Side-chain replacements in a minibinder directed at a bacterial hydrolase

The target is a bacterial hydrolase, or possibly one domain of it, with the sequence: MRIAIDFDGTIVEHRYPRIGKEIPFAIATLKQLQTERHLLVLWTVREGKLLDEAVDFCRKRGLEFYAVNANHPEEEVRNDMTSPCRKVVADLYIDDLNVGKLPDWGAIYEMIHNRWSYERYLNEIHGFEKQKKISIWKRIFR

The binder is a helical protein of 85 residues, with the starting sequence: GKTKLQLLSEEARRAQHKASREASEENFERLAELAKELLREFERRVEENGGEASEADEYIFDKATQYYYIAPEQKELHAEEQAAQ

Modelled complex:
């Protein structure tokens, strides 16, 4: 799977332009997803030196992205020479500025690994299926 | 019924979630201890089942192995950040 990942508020606490503390398990989870053959693309508003610092932060921790603010490495070189990056196209986007809150990185891993929707993930951890069965029986046997 | 392995796995998931919301040495250590319990229980079940494990149990084992390595690393990183403050 191709996965686009934001940096500030997603991998680290949002302290832009400074780099905040790593969000627990973020780097370890992303490294594990790479070993499972996912292509990770960094997609961030950071540019120039601030972008270099974010990339270096991850590299020092053993995480290197397939591409940065680009769809692939060749596009990365072209964007640096001419104009700002166009939309990064990915199968999944991990960003804290979505319409929902960012799940913890353990939940994110389980959803990606199992190809679960967030609803499916919640059902798996809360026993939602078991509650539905009980409710049906209560209706039938009054 | 849930097996002991399944119950420990659910507890480990809750511990990871708690450590994510509240970074502390105690919370990372809890996850590390649960990882050890999971690995021991997995070994016990495999031995009980003649050296075989279901796909569900193997998924739990893979997660337990991940916790075993990352929880101590997160604990150490947290301690270093606290010392730098």
């Amino acid at each position: 799977m191709r996965i686009a990942i934001d940096f500030d508020g997603t991998i680290v606490e949002h302290r832009y332009p400074r780099i905040g503390k790593e969000i627990p398990f973020a780097i370890a989870t992303l490294k594990q997803l790479q070993t499972e053959r996912h292509l990770l693309v960094l997609w961030t508003v950071r540019e120039g030196k601030l972008l270099d610092e974010a990339v270096d932060f991850c590299r020092k921790r053993g995480l290197e992205f397939y591409a940065v603010n680009a769809n692939h490495p060749e596009e990365e070189v072209r964007n640096d020479m001419t104009s700002p990056c166009r939309k990064v196209v990915a199968d999944l986007y991990i960003d804290d500025l979505n319409v929902g809150k960012l799940p913890d990185w353990g939940a994110i891993y389980e959803m990606i690994h199992n190809r679960w929707s967030y609803e499916r993930y919640l059902n798996e951890i809360h026993g939602f299926e078991k509650q539905k069965k009980i409710s049906i029986w209560k209706r039938i046997f009054r | 019924g849930k097996t002991k392995l399944q119950l420990l796995s659910e507890e480990a998931r809750r511990a990871q979630h708690k450590a994510s919301r509240e970074a502390s040495e105690e919370n990372f250590e809890r996850l590390a201890e649960l990882a050890k319990e999971l690995l021991r229980e997995f070994e016990r079940r495999v031995e009980e089942n003649g050296g075989e494990a279901s796909e569900a149990d193997e998924y739990i084992f893979d997660k337990a192995t991940q916790y075993y390595y990352i929880a101590p690393e997160q604990k150490e990183l947290h301690a270093e950040e606290q010392a730098a403050q």

The site combines an aromatic loop residue, Phe25, with a nearby helix bearing Ala28 and Gln32, and with a more polar stretch that includes Asp104, Glu110 and Asn114. Initially, binder residues Gln16, Ala19, Phe28, Leu31, Ile70 and Gln74 gather around target Phe25, while binder Arg13, His17, Tyr59 and Lys63 face the polar stretch. None of these binders has been made or assayed, so all structures and binding effects are predictions. Each design is built from and compared with the reference, meaning the best sequence up to that point.

1. Replacing His17 with Lys in binder helix 1 is predicted to weaken binding greatly. The histidine forms a hydrogen bond with target Asp104. Lysine could in principle pair with that acid, but this variant cannot be placed reliably on the target, so its contacts offer no explanation. The starting sequence remains the reference.

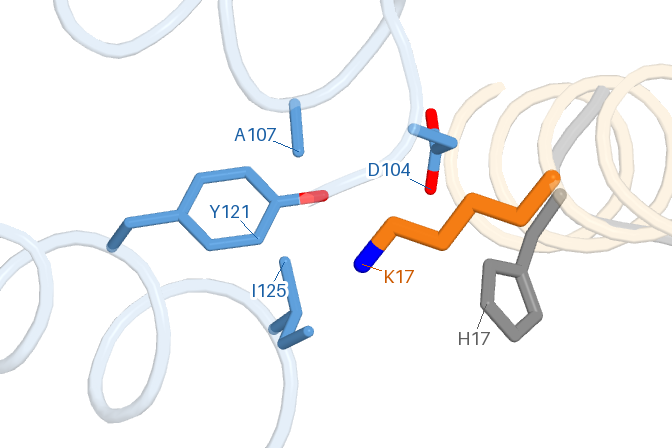
His17 (gray) to Lys (orange), laid onto the earlier design's pose, with target Asp104, Ala107, Tyr121 and Ile125 in blue. Here and below, any dashes link polar atoms that lie close in one sampled model; the text follows the consensus of the predictions, so the two can differ.

2. Arg13 to Asn, also in helix 1, scores far below the reference. Arginine forms a salt bridge with target Glu110 and lies against target Ile125, whereas the asparagine variant has no dependable binding geometry. A short, neutral amide probably lacks the reach to stand in for it.

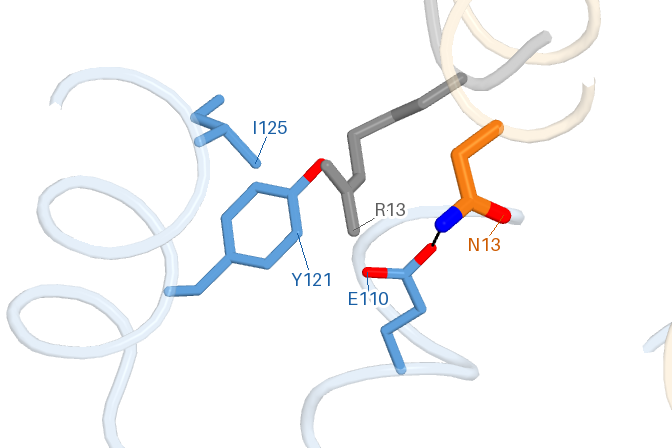
Arg13 to Asn, shown with target Glu110, Tyr121 and Ile125.

3. In helix 3, Gln66 to Phe is predicted to strengthen binding. Glutamine only grazes target Gln32 and Tyr109, while the phenyl ring rests against target Ala28 and Gln32, apparently covering surface that was poorly used. Binder Gln16 also gains a hydrogen bond to target Asp104, and binder Tyr67 meets target Phe25. This design becomes the reference.

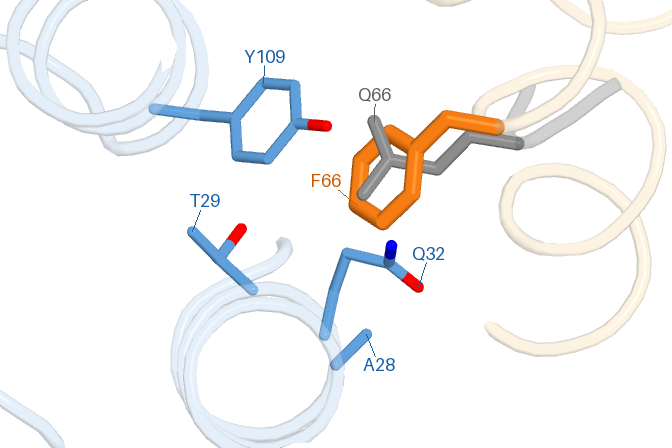
Gln66 to Phe beside target Ala28, Thr29, Gln32 and Tyr109.

4. Lys63 to Tyr, in helix 3, scores about level with the reference. Tyrosine keeps contact with target Glu110 but gives up the salt bridge. Binder Asp62 gains a hydrogen bond to target His113, while binder Tyr59 loses its bonds to target Glu110 and Asn114. Gains and losses may cancel, and Lys63 stays.

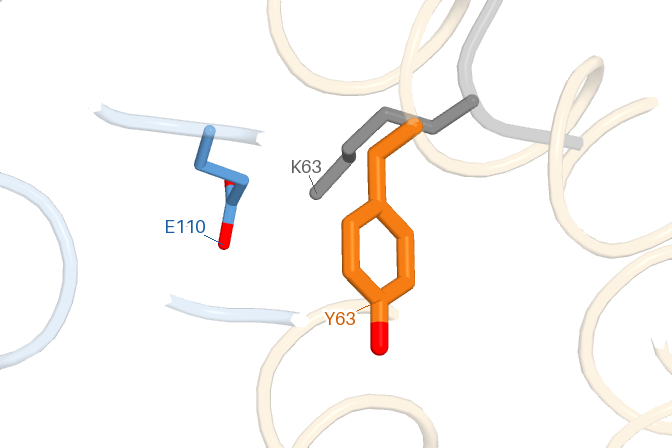
Lys63 to Tyr next to target Glu110.

5. A large loss of binding is predicted for Phe28 to Met in helix 2. Both side chains touch target Phe25, although binder Tyr67 loses its contact with that residue in the variant. A flexible thioether presumably matches the target ring less well than a rigid phenyl group does, and the replacement is dropped.

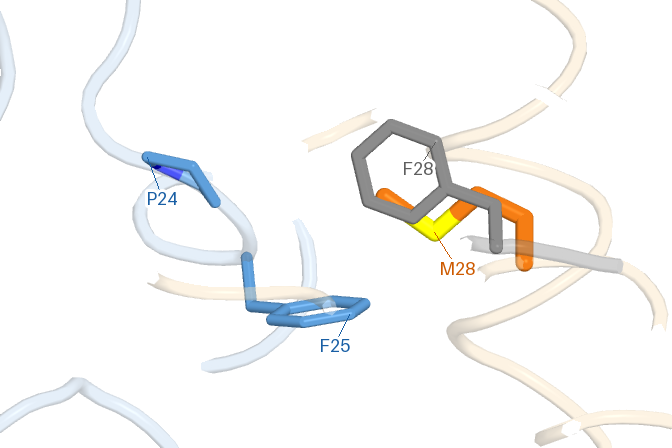
Phe28 to Met, with target Pro24 and Phe25.

6. Ser20 to Thr, in helix 1, leaves predicted binding essentially unchanged. Either residue lies against target Asp104, but the binder shifts: its Phe66 reaches target Gly106 and Tyr109, while its Gln16 and Tyr59 lose hydrogen bonds to target Asp104 and Asn114, respectively. The extra methyl group seems tolerable without being useful, and it is not kept.

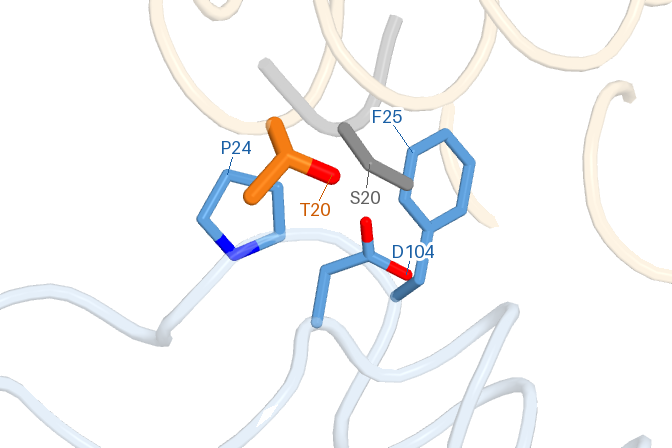
Ser20 to Thr near target Pro24, Phe25 and Asp104.

7. With Tyr67 to Gln in helix 3, the design scores below the reference. Tyrosine leans on target Phe25, whereas glutamine finds no lasting partner. The binder moves, and its Gln16 and His17 lose their hydrogen bonds to target Asp104. A new salt bridge from binder Glu73 to target Lys31 apparently fails to compensate, so Tyr67 is retained.

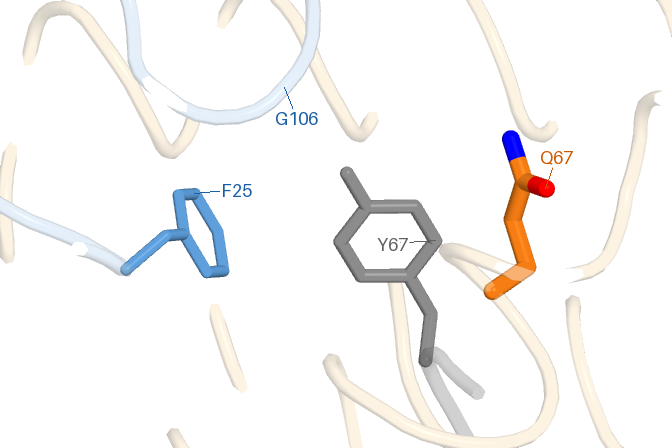
Tyr67 to Gln, shown with target Phe25 and Gly106.

8. Ser20 to Tyr is predicted to weaken binding sharply. Serine touches only Asp104 of the target, while the ring extends to target Pro24 and Phe25 as well, and binder Tyr67 loses contact with Phe25. Since threonine is tolerated here, the likely problem is bulk in an already occupied space. Serine stays.

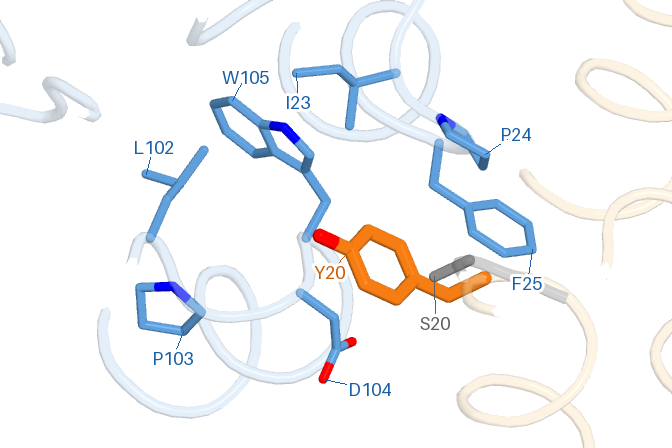
Ser20 to Tyr among target residues including Pro24, Phe25, Asp104 and Trp105.

9. Ala19 to Met, in helix 1, falls far below the reference. The alanine methyl group sits against target Phe25, and with methionine no trustworthy arrangement of the complex emerges. Crowding is a plausible cause, though there are no new contacts to confirm it. The reference is unchanged.

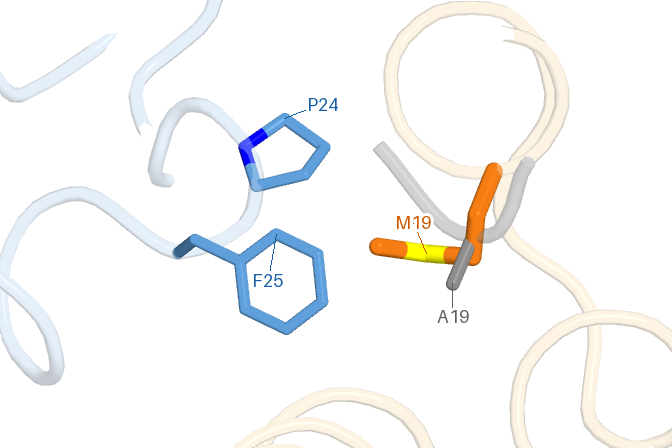
Ala19 to Met beside target Pro24 and Phe25.

10. Lys63 to Arg scores above the reference. In this model the side chain exchanges its packing and salt bridge with target Glu110 for contact with target Tyr109. The broad guanidinium group may suit this surface while preserving positive charge near the acid, although the contacts alone do not establish why it is favored. Arg63 joins Phe66 in the reference.

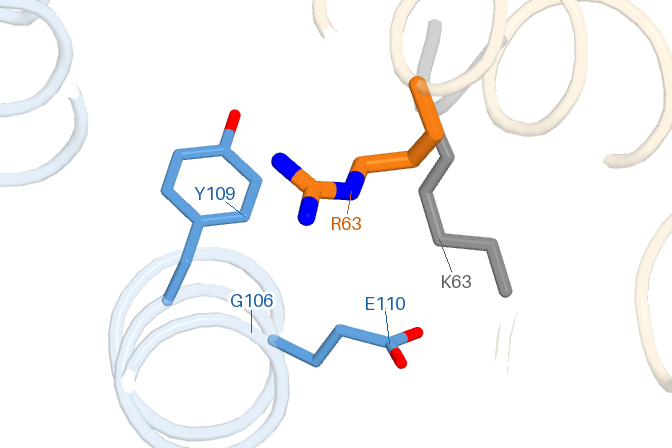
Lys63 to Arg, with target Gly106, Tyr109 and Glu110.

11. His17 to Lys, now made alongside binder Phe66 and Arg63, is predicted to strengthen binding. The hydrogen bond to target Asp104 becomes a salt bridge, and lysine adds a hydrogen bond to target Tyr121. Binder Asp62 also bonds to target His113, while binder Tyr59 leaves target Glu110 and meets Trp116. The contrast with design 1 suggests that the helix 3 replacements seat the binder so that lysine can be used, though their separate roles are unresolved. Lys17 is carried forward.

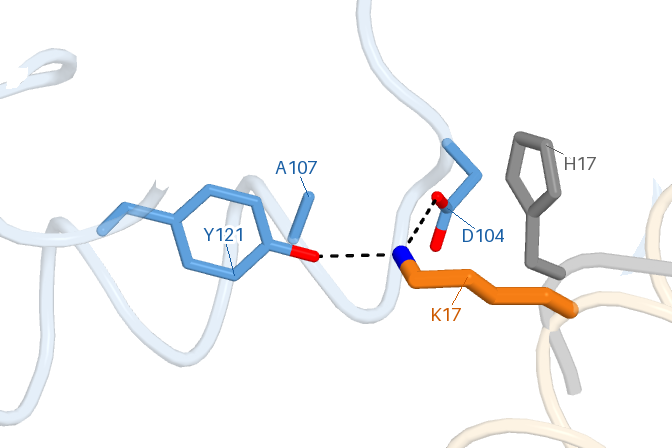
His17 to Lys near target Asp104, Ala107 and Tyr121.

12. Gln16 to Met, in helix 1, scores on a par with the new reference. Methionine keeps the contact with target Phe25 and adds target Gly106, but forfeits the hydrogen bond to target Asp104. Binder Tyr69 and Glu81 also lose contacts. Nonpolar packing may roughly repay these losses, and Gln16 remains.

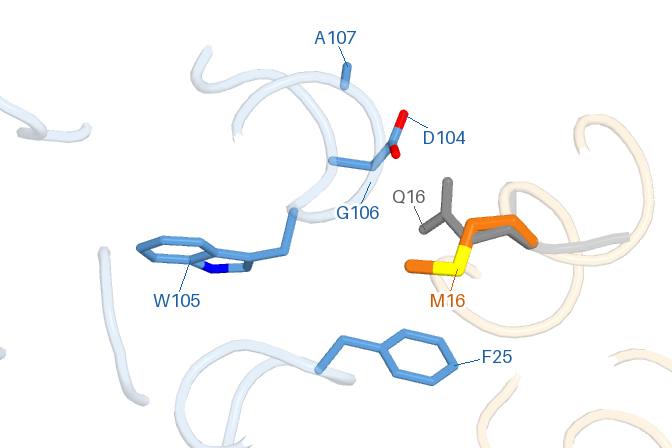
Gln16 to Met among target Phe25, Asp104, Trp105, Gly106 and Ala107.

13. Much weaker binding is predicted for Phe28 to Trp. The indole touches target Pro24 in addition to Phe25, but binder Ala19 parts from target Phe25, and binder Tyr69 and Glu73 from target Gln32 and Ala28, respectively. Together with the methionine result, this points to a need for the particular size and shape of phenylalanine, which is retained.

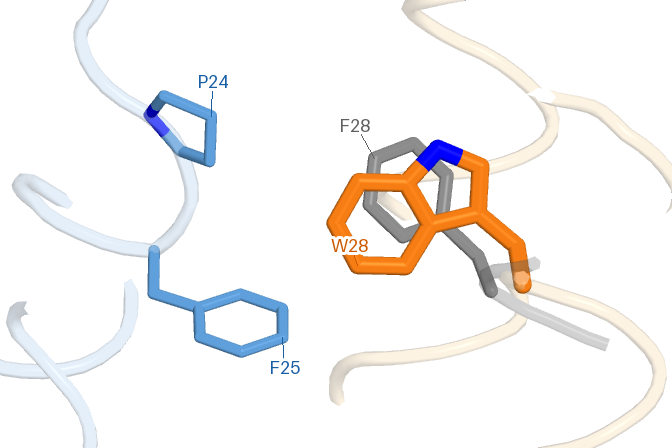
Phe28 to Trp, shown with target Pro24 and Phe25.

14. Arg13 to Tyr makes little difference to predicted binding. The salt bridge to target Glu110 disappears, but the ring keeps contact with target Ile125 and extends to target Phe128 and Glu129, which binder Arg14 now also engages. Unlike asparagine, tyrosine seems large enough to trade charge pairing for packing. The reference keeps Arg13.

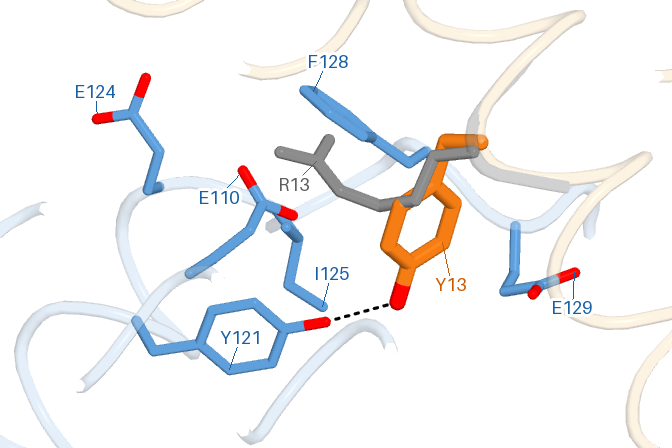
Arg13 to Tyr, with target residues including Glu110, Ile125, Phe128 and Glu129.

15. Tyr59 to Lys, in helix 3, scores neither clearly above nor below the reference. The ring rests on target Asn114 and Trp116, which lysine merely brushes. That packing therefore appears to contribute little, and the replacement is not adopted.

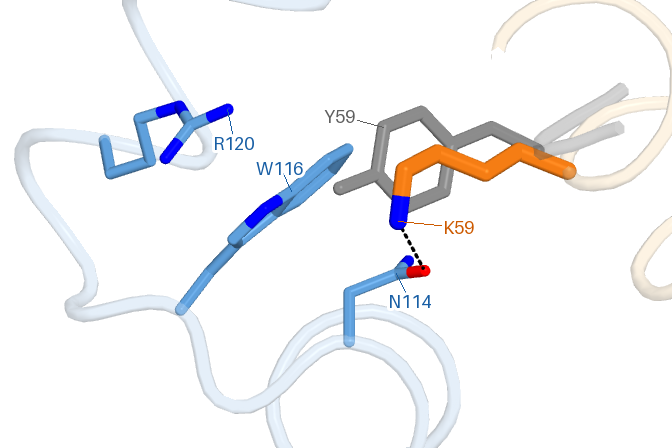
Tyr59 to Lys beside target Asn114, Trp116 and Arg120.

16. Arg63 to Tyr is predicted to weaken binding substantially. In the current reference, arginine lies against target Glu110 and forms a salt bridge with it; tyrosine preserves only the packing, and binder Tyr69 and Glu73 lose contacts further along helix 3. Tyrosine matches lysine in design 4, so charge alone is an unlikely explanation, and arginine's shape or the changed background probably matters. Arg63 stays.

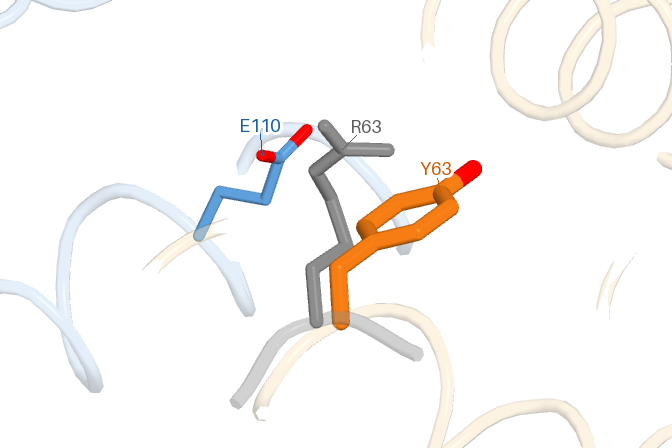
Arg63 to Tyr next to target Glu110.

17. Phe66 to Gln, which restores the starting residue, scores far below the reference. The ring spans target Thr29, Gln32 and Tyr109, whereas glutamine reaches only Tyr109. Binder Tyr69 and Glu81 also lose their packing against target Gln32 and Lys21, respectively. In agreement with design 3, phenylalanine appears to anchor helix 3, and it is kept.

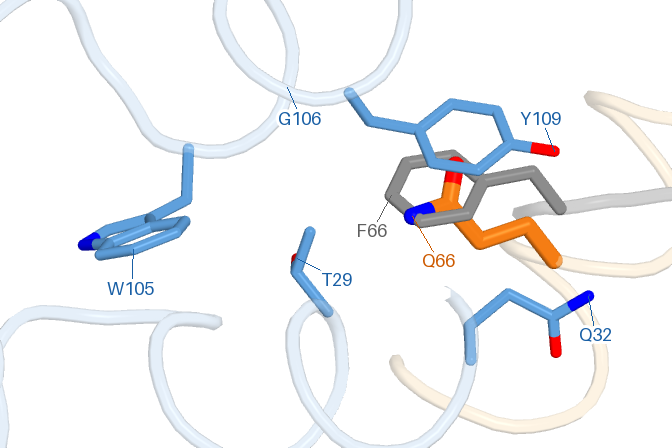
Phe66 to Gln among target Thr29, Gln32, Trp105, Gly106 and Tyr109.

The highest-ranked sequence is design 11, which combines Gln66 to Phe, Lys63 to Arg and His17 to Lys. It scores far above the start, and its interface is predicted with confidence. Its sequence is: GKTKLQLLSEEARRAQKKASREASEENFERLAELAKELLREFERRVEENGGEASEADEYIFDRATFYYYIAPEQKELHAEEQAAQ

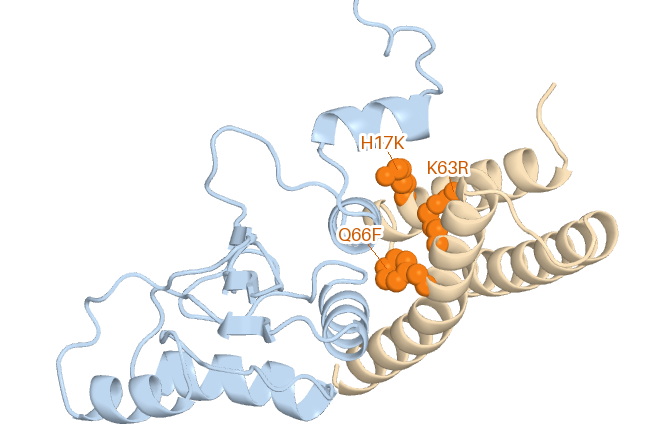
The whole final complex, with the target in pale blue, the binder in pale orange and the side chains that differ from the start as orange spheres.

Against this target, the predictions favor a closely fitted enclosure for Phe25, supplied by binder Gln16, Ala19, Phe28, Leu31, Ile70 and Gln74. Binder position 28 does best with phenylalanine, positions 19 and 20 with small side chains, and position 67 with tyrosine over glutamine. A phenyl ring at binder position 66 provides a further anchor across target Thr29, Gln32 and Tyr109.

Opposite the target's acids, the predictions favor long, basic side chains: binder Arg13 and Arg63 at Glu110, and binder Lys17 at Asp104, the last succeeding only in the design that already has Phe66 and Arg63. There is some latitude, since tyrosine at binder position 13, methionine at 16 and lysine at 59 each leave predicted binding about the same. The binder replacements to avoid are bulky residues at 19 or 20, methionine or tryptophan at 28, asparagine at 13, glutamine at 66 or 67, and tyrosine in place of Arg63. Around target Phe25 in particular, a close fit appears to matter more than touching additional surface.